The starting design was an antibody Fv against the nucleotide-diphospho-sugar transferase domain-containing protein of Strongylus vulgaris. Nothing was assayed: all structures and effects on binding were predicted by a model. Numbering is sequential along each chain.

Target: MSSESFKATVNSLPPNEEAFVLILNSHALNMTLNWLCNTEGLEGVHNKSLVVTLDKKAADILRELWPNVRQLNWLVPALEQPFNYGDGPYQLFYLFRANLARSLLASGRSFWMIQQVQFR

Starting design: VH: QVQLQQPGAELVRPGASVKLSCKASGYTLTGYQVNWFKQRPDQGLEWIGRINLSTGSTHYNQKFKDKAILTVDRSSSTAYMQLSSLTSEDSAVYYCTRNESPSSNGPRKDYWGQGTSVTVSS VL: DVVMTQTPLSLPVSLGDQASISCRSSQTNDDELLDLLRHWYLQKPGQSPKLLIYKLSERASGVPDRFSGSGSGTDFTLKISRVEAEDLGVYFCSQLHDGNRTFGGGTKLEIK

The two are predicted to dock like this:
């Protein structure tokens, strides 16, 4: 994912508001779809939300179902498959999450991480 | 009532460029994505790419990445597609589209422009 | 990339007939989630394409209930229970894959 694309997307979020950040692959997609459905009626929540998709299928489905919710496509092939609590891909996920948080803070963005985890 | 305004026709010479516009009218600006499609008389529909009106972010069909450049004028919320190095294979009708959010009330509705007929002729 | 194979290419009917149009996606690793990305469009003569069926089986706004969509695996079907004159035109199936909406070659529904 390019630094220019990341910056353009993050800077499009409402200024001076904390963002809601959701990270998911297609195997955790149902939880994110439920979250988006349940928060649809809450004023301003979707407008300050950012979904970070780890695989192409999740990206396609969110683009189709929620085209107005901002999306970063950050493909990580090792995280495309389901993973278990404590396994190698699980550890890679938390490293990715930490790196994403660092990038958001470096851009001056305050945010809440909304946990979207599906265990096997 | 949302309408997507496209010029009706463009006649251009081979090797030239053309810039096509797509402007929403009405009072809904709920979609941030504009998609572009090509249709030739003897072929179906082909997706060219999309642009986010708010961020300017683009995604292209790899077939068109050296042919089309998508841009946005943020002050007017108008999307543009520039086609370069035109040949007879670029003669087609070009559509822009915007979607309403599927999360709104009722069944999904897509908005299609009427299309711009581009003719590349010597 | 994904190839959408649509059959038949031409479908002559009498008014009141049933009509059925088939589409097959070349996508590997198919699953039920991909149904959400599979749509049908109708282009009437002289008009822009319009969304007819989305998410495999949901009718778009203003689409009468004589239109239905269904599918299994990579194959999906559009049915018209009783064809009317306003249904004539070219039907396209489609699927979104890797950001690209790929269309079938089209089926022309026409009076025989």
């Amino acid at each position: 994912m390019s630094s220019e694309s990341f910056k353009a997307t993050v800077n499009s979020l409402p200024p001076n508001e904390e963002a809601f950040v959701l990270i998911l692959n297609s195997h955790a997609l149902n939880m994110t779809l439920n979250w988006l459905c349940n928060t649809e009626g809450l004023e301003g929540v979707h407008n300050k939300s950012l979904v970070v998709t780890l695989d192409k299928k999740a990206a396609d489905i969110l683009r189709e179902l929620w085209p107005n919710v901002r999306q970063l496509n950050w493909l990580v092939p090792a995280l495309e498959q389901p993973f278990n609590y404590g396994d190698g891909p699980y550890q890679l996920f938390y490293l990715f999450r930490a790196n994403l948080a660092r990038s958001l803070l470096a851009s001056g963005r305050s945010f809440w991480m909304i946990q979207q985890v599906q265990f096997r | 009532q949302v309408q997507l305004q496209q010029p009706g026709a463009e006649l251009v010479r081979p090797g030239a460029s053309v810039k096509l516009s797509c402007k929403a009218s009405g009072y809904t600006l709920t979609g941030y994505q504009v998609n572009w499609f090509k249709q030739r008389p003897d072929q179906g529909l082909e997706w060219i790419g999309r642009i986010n009106l708010s961020t300017g972010s683009t995604h292209y069909n790899q077939k068109f990445k050296d042919k089309a450049i998508l841009t946005v004028d943020r002050s007017s919320s108008t999307a543009y597609m520039q086609l370069s190095s035109l040949t007879s294979e670029d003669s087609a009708v070009y559509y822009c589209t915007r979607n309403e959010s599927p999360s709104s009330n009722g069944p999904r509705k897509d908005y299609w422009g009427q299309g711009t007929s581009v003719t590349v002729s010597s | 990339d994904v190839v959408m194979t649509q059959t038949p290419l031409s479908l002559p009917v009498s008014l009141g007939d049933q009509a059925s149009i088939s589409c097959r996606s070349s996508q590997t690793n198919d699953d039920e989630l991909l149904d959400l990305l599979r749509h049908w469009y109708l282009q009437k003569p002289g008009q822009s394409p319009k969304l007819l069926i989305y998410k495999l089986s949901e009718r778009a706004s203003g689409v009468p209930d004589r239109f239905s969509g269904s599918g299994s695996g990579t194959d999906f079907t559009l049915k018209i229970s009783r064809v009317e004159a306003e249904d004539l035109g070219v039907y396209f199936c489609s699927q979104l894959h890797d950001g690209n909406r790929t269309f079938g070659g089209g089926t022309k529904l026409e009076i025989k």

The light chain lay along the target helix spanning K56 to L65. Light-chain L37 packed against target D60, I61 and E64, while light-chain R101 and heavy-chain R108 formed salt bridges with that E64. The heavy-chain loops also reached target A8, E40 and N68. This design was the first reference, the best so far on which each round was built.

## Round 1

With heavy-chain S57A, the complex was predicted to form about as readily as before. The serine had only grazed target S5, and alanine made no lasting contact, so the hydroxyl probably contributed little. The reference stood.

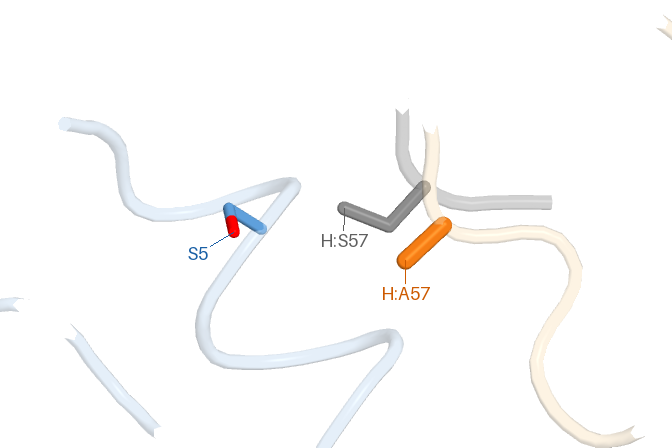
Heavy-chain S57A and target S5, with the old side chain gray, the new one orange and the target blue. Only one of the repeated predictions is pictured each time, with dashes for its possible hydrogen bonds; only those that persist from model to model count as bonds in the text.

## Round 2

Heavy-chain R108S with light-chain L33V/L37Y lowered predicted affinity and was dropped. Serine lost the salt bridge to target E64, and the pose changed. Valine met target L29 and L33 instead of K57 and I61, while tyrosine left target D60, I61 and E64 for L33, C37, L65 and W66. No single mutation could be blamed.

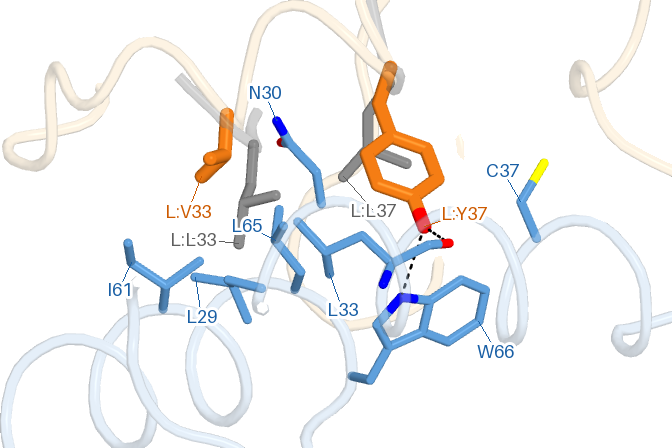
Light-chain L33V/L37Y near target L29, L33 and W66, with the old binder laid onto the new pose.

## Round 3

Heavy-chain P102A came out neutral in the model and was not kept. Alanine preserved this CDR-H3 position's contact with target L65 and also reached W66, suggesting that the proline ring was dispensable.

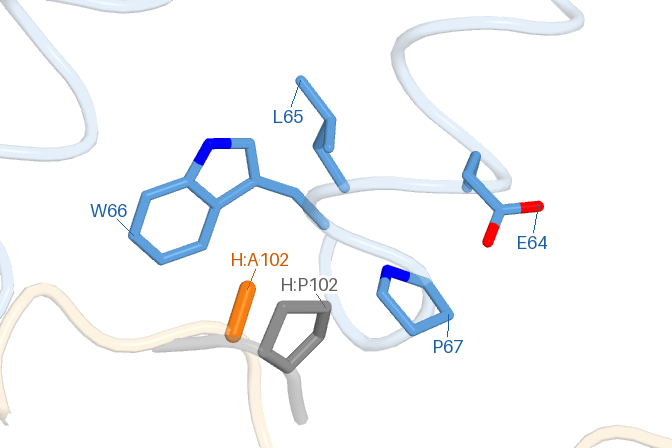
Heavy-chain P102A beside target L65 and W66.

## Round 4

Given heavy-chain G31T/P102A/S103I, the complex was expected to form about as readily, leaving the reference in place. Threonine skimmed target P67 and N68, and alanine still rested on target L65. Isoleucine exchanged a hydrogen bond to target E40 for packing against E40 and W66, possibly an even trade.

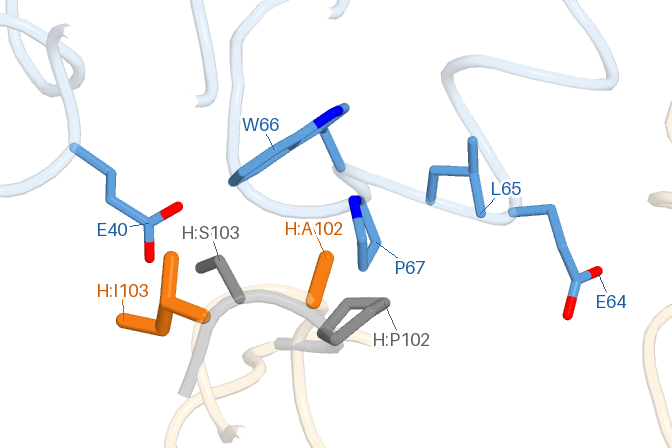
Heavy-chain P102A/S103I with target E40, L65 and W66.

## Round 5

Heavy-chain T55N raised predicted affinity and became the reference. In CDR-H2, threonine had rested on target A8; asparagine lay against target S5 and T9 and hydrogen-bonded to T9. Its longer polar side chain may have suited this hydroxyl-bearing patch. CDR-H1 also resettled, gaining hydrogen bonds from heavy-chain T30 to target N68 and between the backbones of heavy-chain Y32 and target P67, although light-chain D98 lost its salt bridge to target K56.

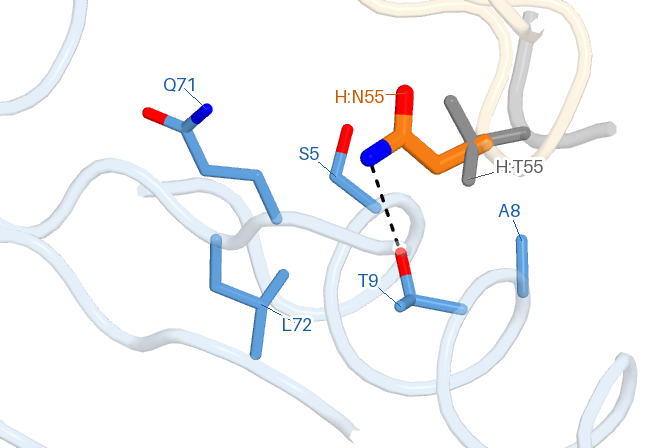
Heavy-chain T55N near target S5, A8 and T9, with the old binder laid onto the new pose.

## Round 6

The computed verdict on heavy-chain Y32N was a loss, so tyrosine stayed. It had spread across target N68, V69 and R70, hydrogen-bonding to R70 and the P67 backbone. Asparagine kept only the packing on target N68, and nearby hydrogen bonds disappeared too. Apparently nothing made up for the missing ring.

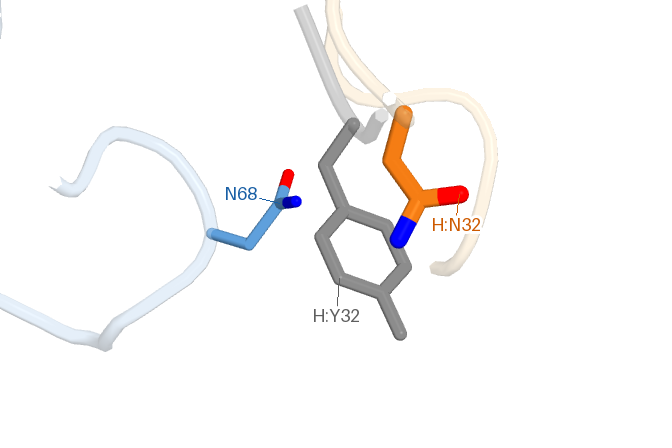
Heavy-chain Y32N beside target N68, with the old binder laid onto the new pose.

## Round 7

With heavy-chain S57D/S104P and light-chain L96V, the complex was predicted to form more readily, and all three entered the reference. Aspartate, a good hydrogen-bond acceptor, bonded to target S5. Proline replaced a backbone hydrogen bond to target E40 with packing, and valine kept leucine's contact with target D60. The new bond was a plausible contributor, but no mutation was tested alone.

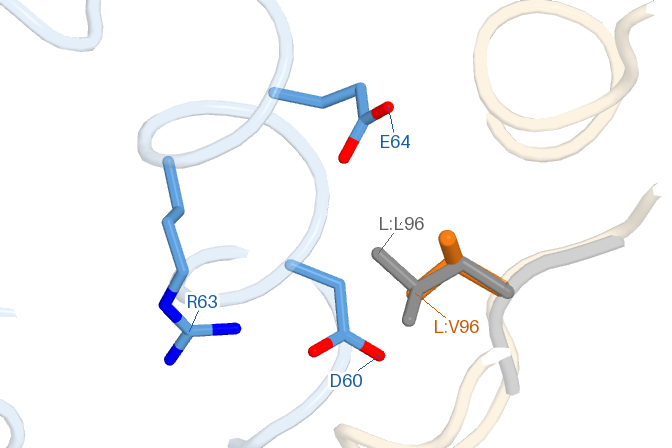
Light-chain L96V with target D60, R63 and E64.

## Round 8

Light-chain V96Y sharply reduced modelled affinity and was discarded. Tyrosine still lay against target D60, but heavy-chain contacts with target T9, N68 and V69 were lost. Since leucine and valine both fitted this CDR-L3 site, the bulkier ring may have nudged the heavy chain out of place.

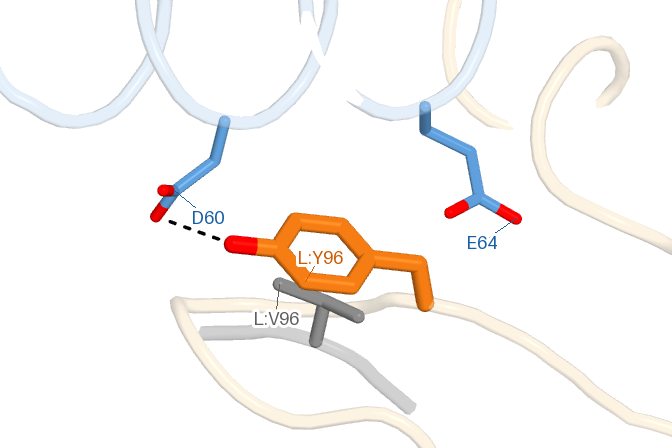
Light-chain V96Y beside target D60 and E64.

## Round 9

Heavy-chain S54I registered a predicted gain and joined the reference. Like serine, isoleucine only brushed target A8, T9, S12 and R70, so its own contacts did not explain the result. The effect may have been indirect: neighbouring heavy-chain N55 gained a hydrogen bond to target S5 while losing its packing on T9.

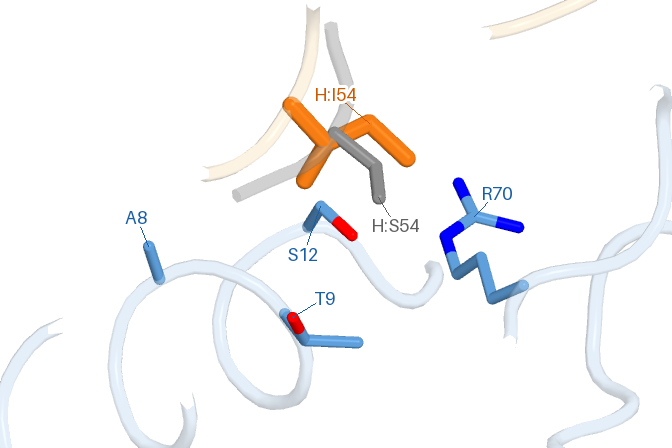
Heavy-chain S54I among target A8, T9, S12 and R70.

## Round 10

After heavy-chain N55K, the complex was expected to form less readily, so asparagine remained. Lysine lay against target T9 and reached the Q71 backbone, but gave up the hydrogen bonds to target S5 and T9. A compact amide that both donates and accepts seemed to match those hydroxyls better than a long, charged side chain.

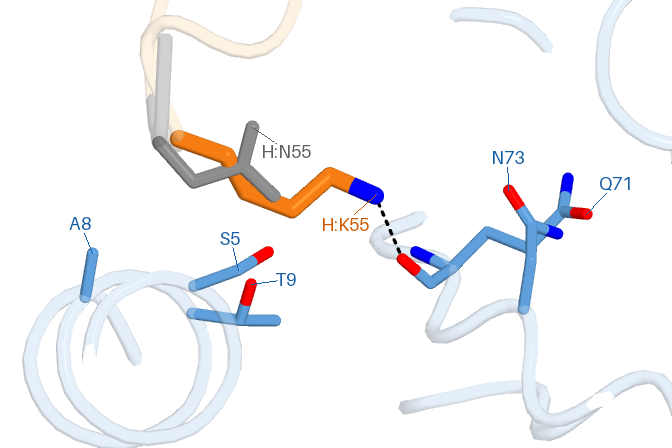
Heavy-chain N55K with target S5, T9 and Q71.

## Round 11

Heavy-chain G31S/Y32N/S101P roughly matched the reference in predicted affinity and was not adopted. Asparagine again lacked tyrosine's reach to target V69 and R70, but now hydrogen-bonded to the backbone of P67 and N68. The new serine and proline both packed against target P67, giving up their positions' hydrogen bonds to N68. Together they appeared to offset the cost of removing the ring.

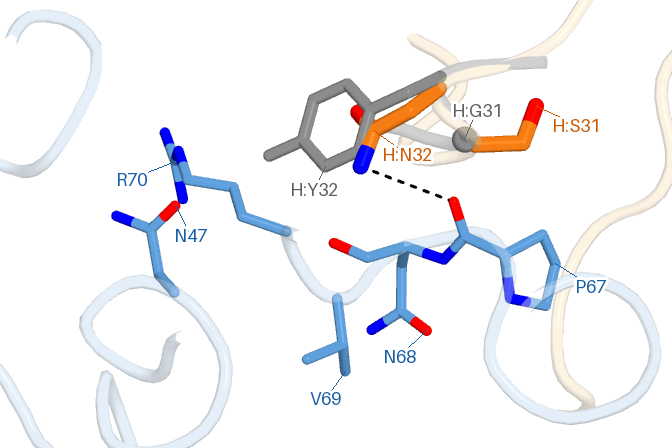
Heavy-chain G31S/Y32N along target P67, N68, V69 and R70.

## Round 12

The model rated heavy-chain N105R neutral, and the reference held. Asparagine had made no lasting contact. Arginine gained a backbone hydrogen bond to target E40 but no salt bridge, while heavy-chain E100 lost its bond to target N68, perhaps cancelling any benefit.

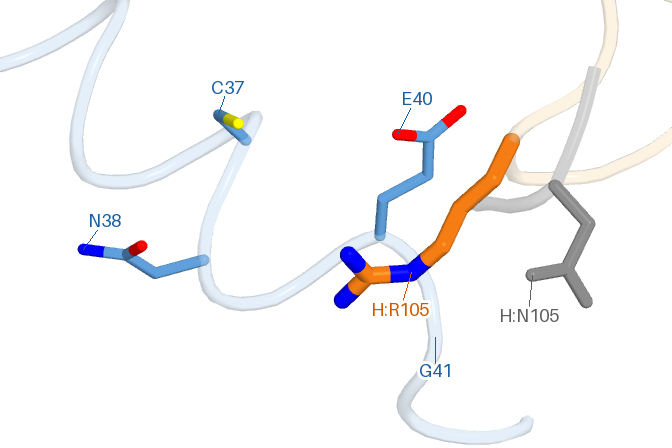
Heavy-chain N105R near target E40 and G41.

## Round 13

With heavy-chain S103T and light-chain H97F/R101H, the complex was predicted to form about as readily, and none was kept. Threonine lost a backbone hydrogen bond to target E40, and phenylalanine, like its predecessor, hardly met target D60. The new histidine gave up a salt bridge to target E64, possibly tolerable because heavy-chain R108 supplied another.

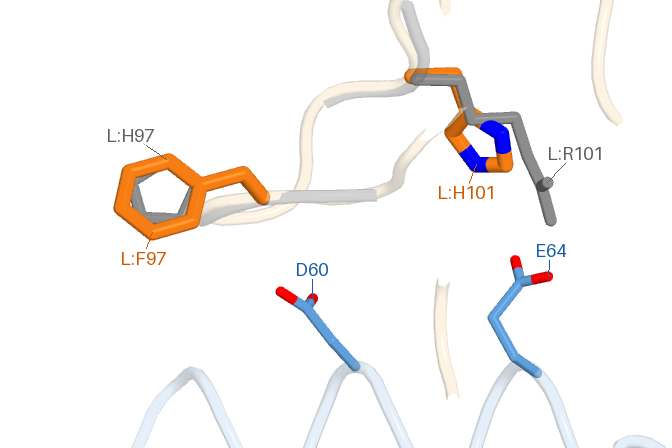
Light-chain H97F/R101H with target D60 and E64.

## Round 14

Heavy-chain I54R/N99Q with light-chain L37N fell far below the reference in predicted affinity and was rejected. The model could not place this variant reliably, so its contacts were unknown. Previously, heavy-chain I54 had skimmed the target, heavy-chain N99 had rested on target P67, and light-chain L37 had covered target D60, I61 and E64. Making that leucine polar may have hurt, but the effects could not be separated.

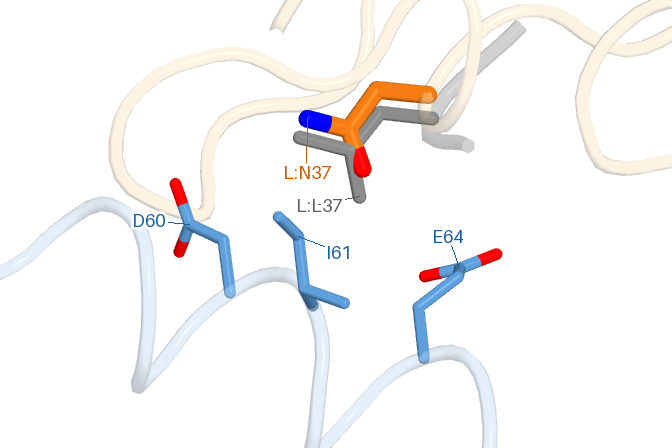
Light-chain L37N near target D60, I61 and E64, with the variant laid onto the earlier design's pose.

## Round 15

For heavy-chain G31S alone, the computed verdict was neutral, and glycine stayed. A backbone hydrogen bond to target N68 gave way to packing on P67, seemingly a fair exchange.

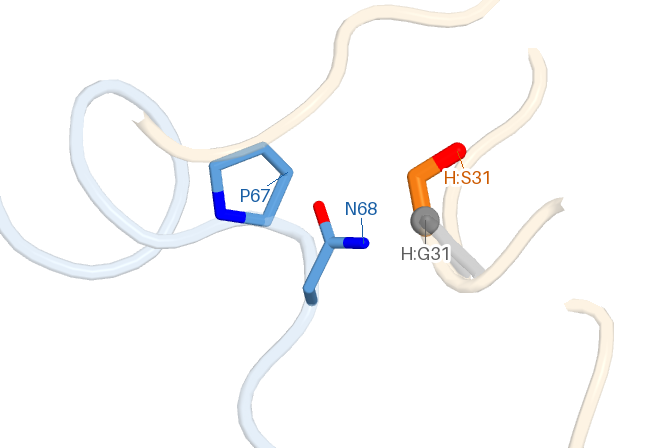
Heavy-chain G31S beside target P67 and N68.

## Round 16

With heavy-chain E100T, the complex was expected to form about as readily, so the reference was unchanged. Threonine only grazed target P67 and lost glutamate's hydrogen bond to N68. That bond was probably dispensable because other heavy-chain residues also held target N68.

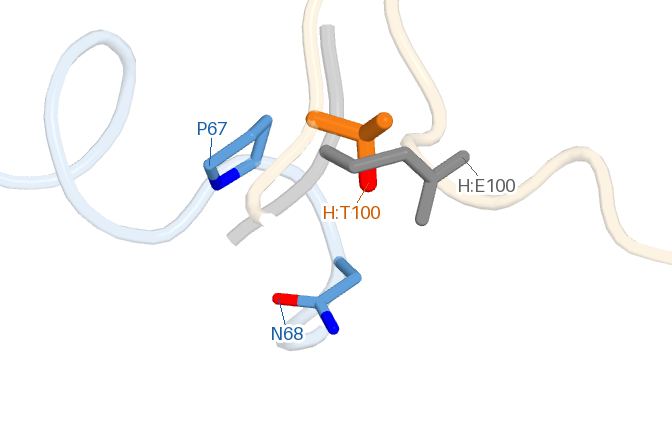
Heavy-chain E100T beside target P67 and N68.

## The resulting design

The best design was the round 9 reference, carrying heavy-chain S54I/T55N/S57D/S104P and light-chain L96V. It was predicted to bind far better than the start, with a confidently modelled interface.

Final design: VH: QVQLQQPGAELVRPGASVKLSCKASGYTLTGYQVNWFKQRPDQGLEWIGRINLINGDTHYNQKFKDKAILTVDRSSSTAYMQLSSLTSEDSAVYYCTRNESPSPNGPRKDYWGQGTSVTVSS VL: DVVMTQTPLSLPVSLGDQASISCRSSQTNDDELLDLLRHWYLQKPGQSPKLLIYKLSERASGVPDRFSGSGSGTDFTLKISRVEAEDLGVYFCSQVHDGNRTFGGGTKLEIK

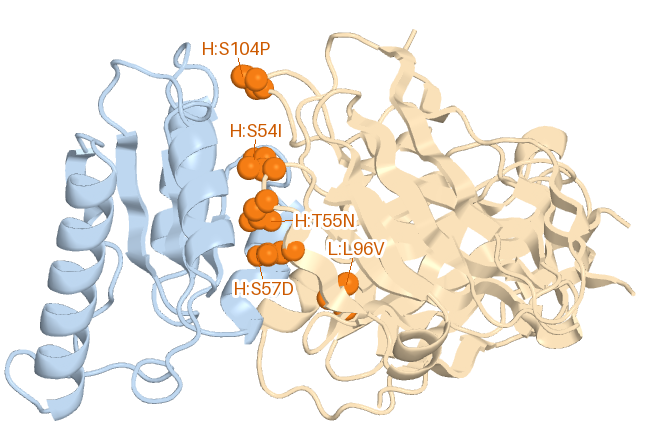
The whole final complex, with the target pale blue, the binder pale orange and side chains that differ from the start as orange spheres.

## What the predictions favored

At target S5 and T9, the predictions favored compact hydrogen-bonding partners: asparagine over threonine or lysine at heavy-chain 55, with isoleucine beside it at 54. Heavy-chain D57 also fitted, though it was tested only in combination. The target loop from P67 to R70 was served by the broad ring of heavy-chain Y32, whose replacement was tolerated only alongside other mutations.

Along target D60 to E64, the favored arrangement had aliphatic side chains at light-chain 37 and 96 and a positive partner for E64, such as heavy-chain R108. The evidence for that arginine and for light-chain L37 came only from combined mutations. Heavy-chain 31 and the tested positions from 100 to 105 were more forgiving. The clearest things to avoid for predicted binding were tyrosine at light-chain 96, lysine at heavy-chain 55, and heavy-chain Y32N on its own.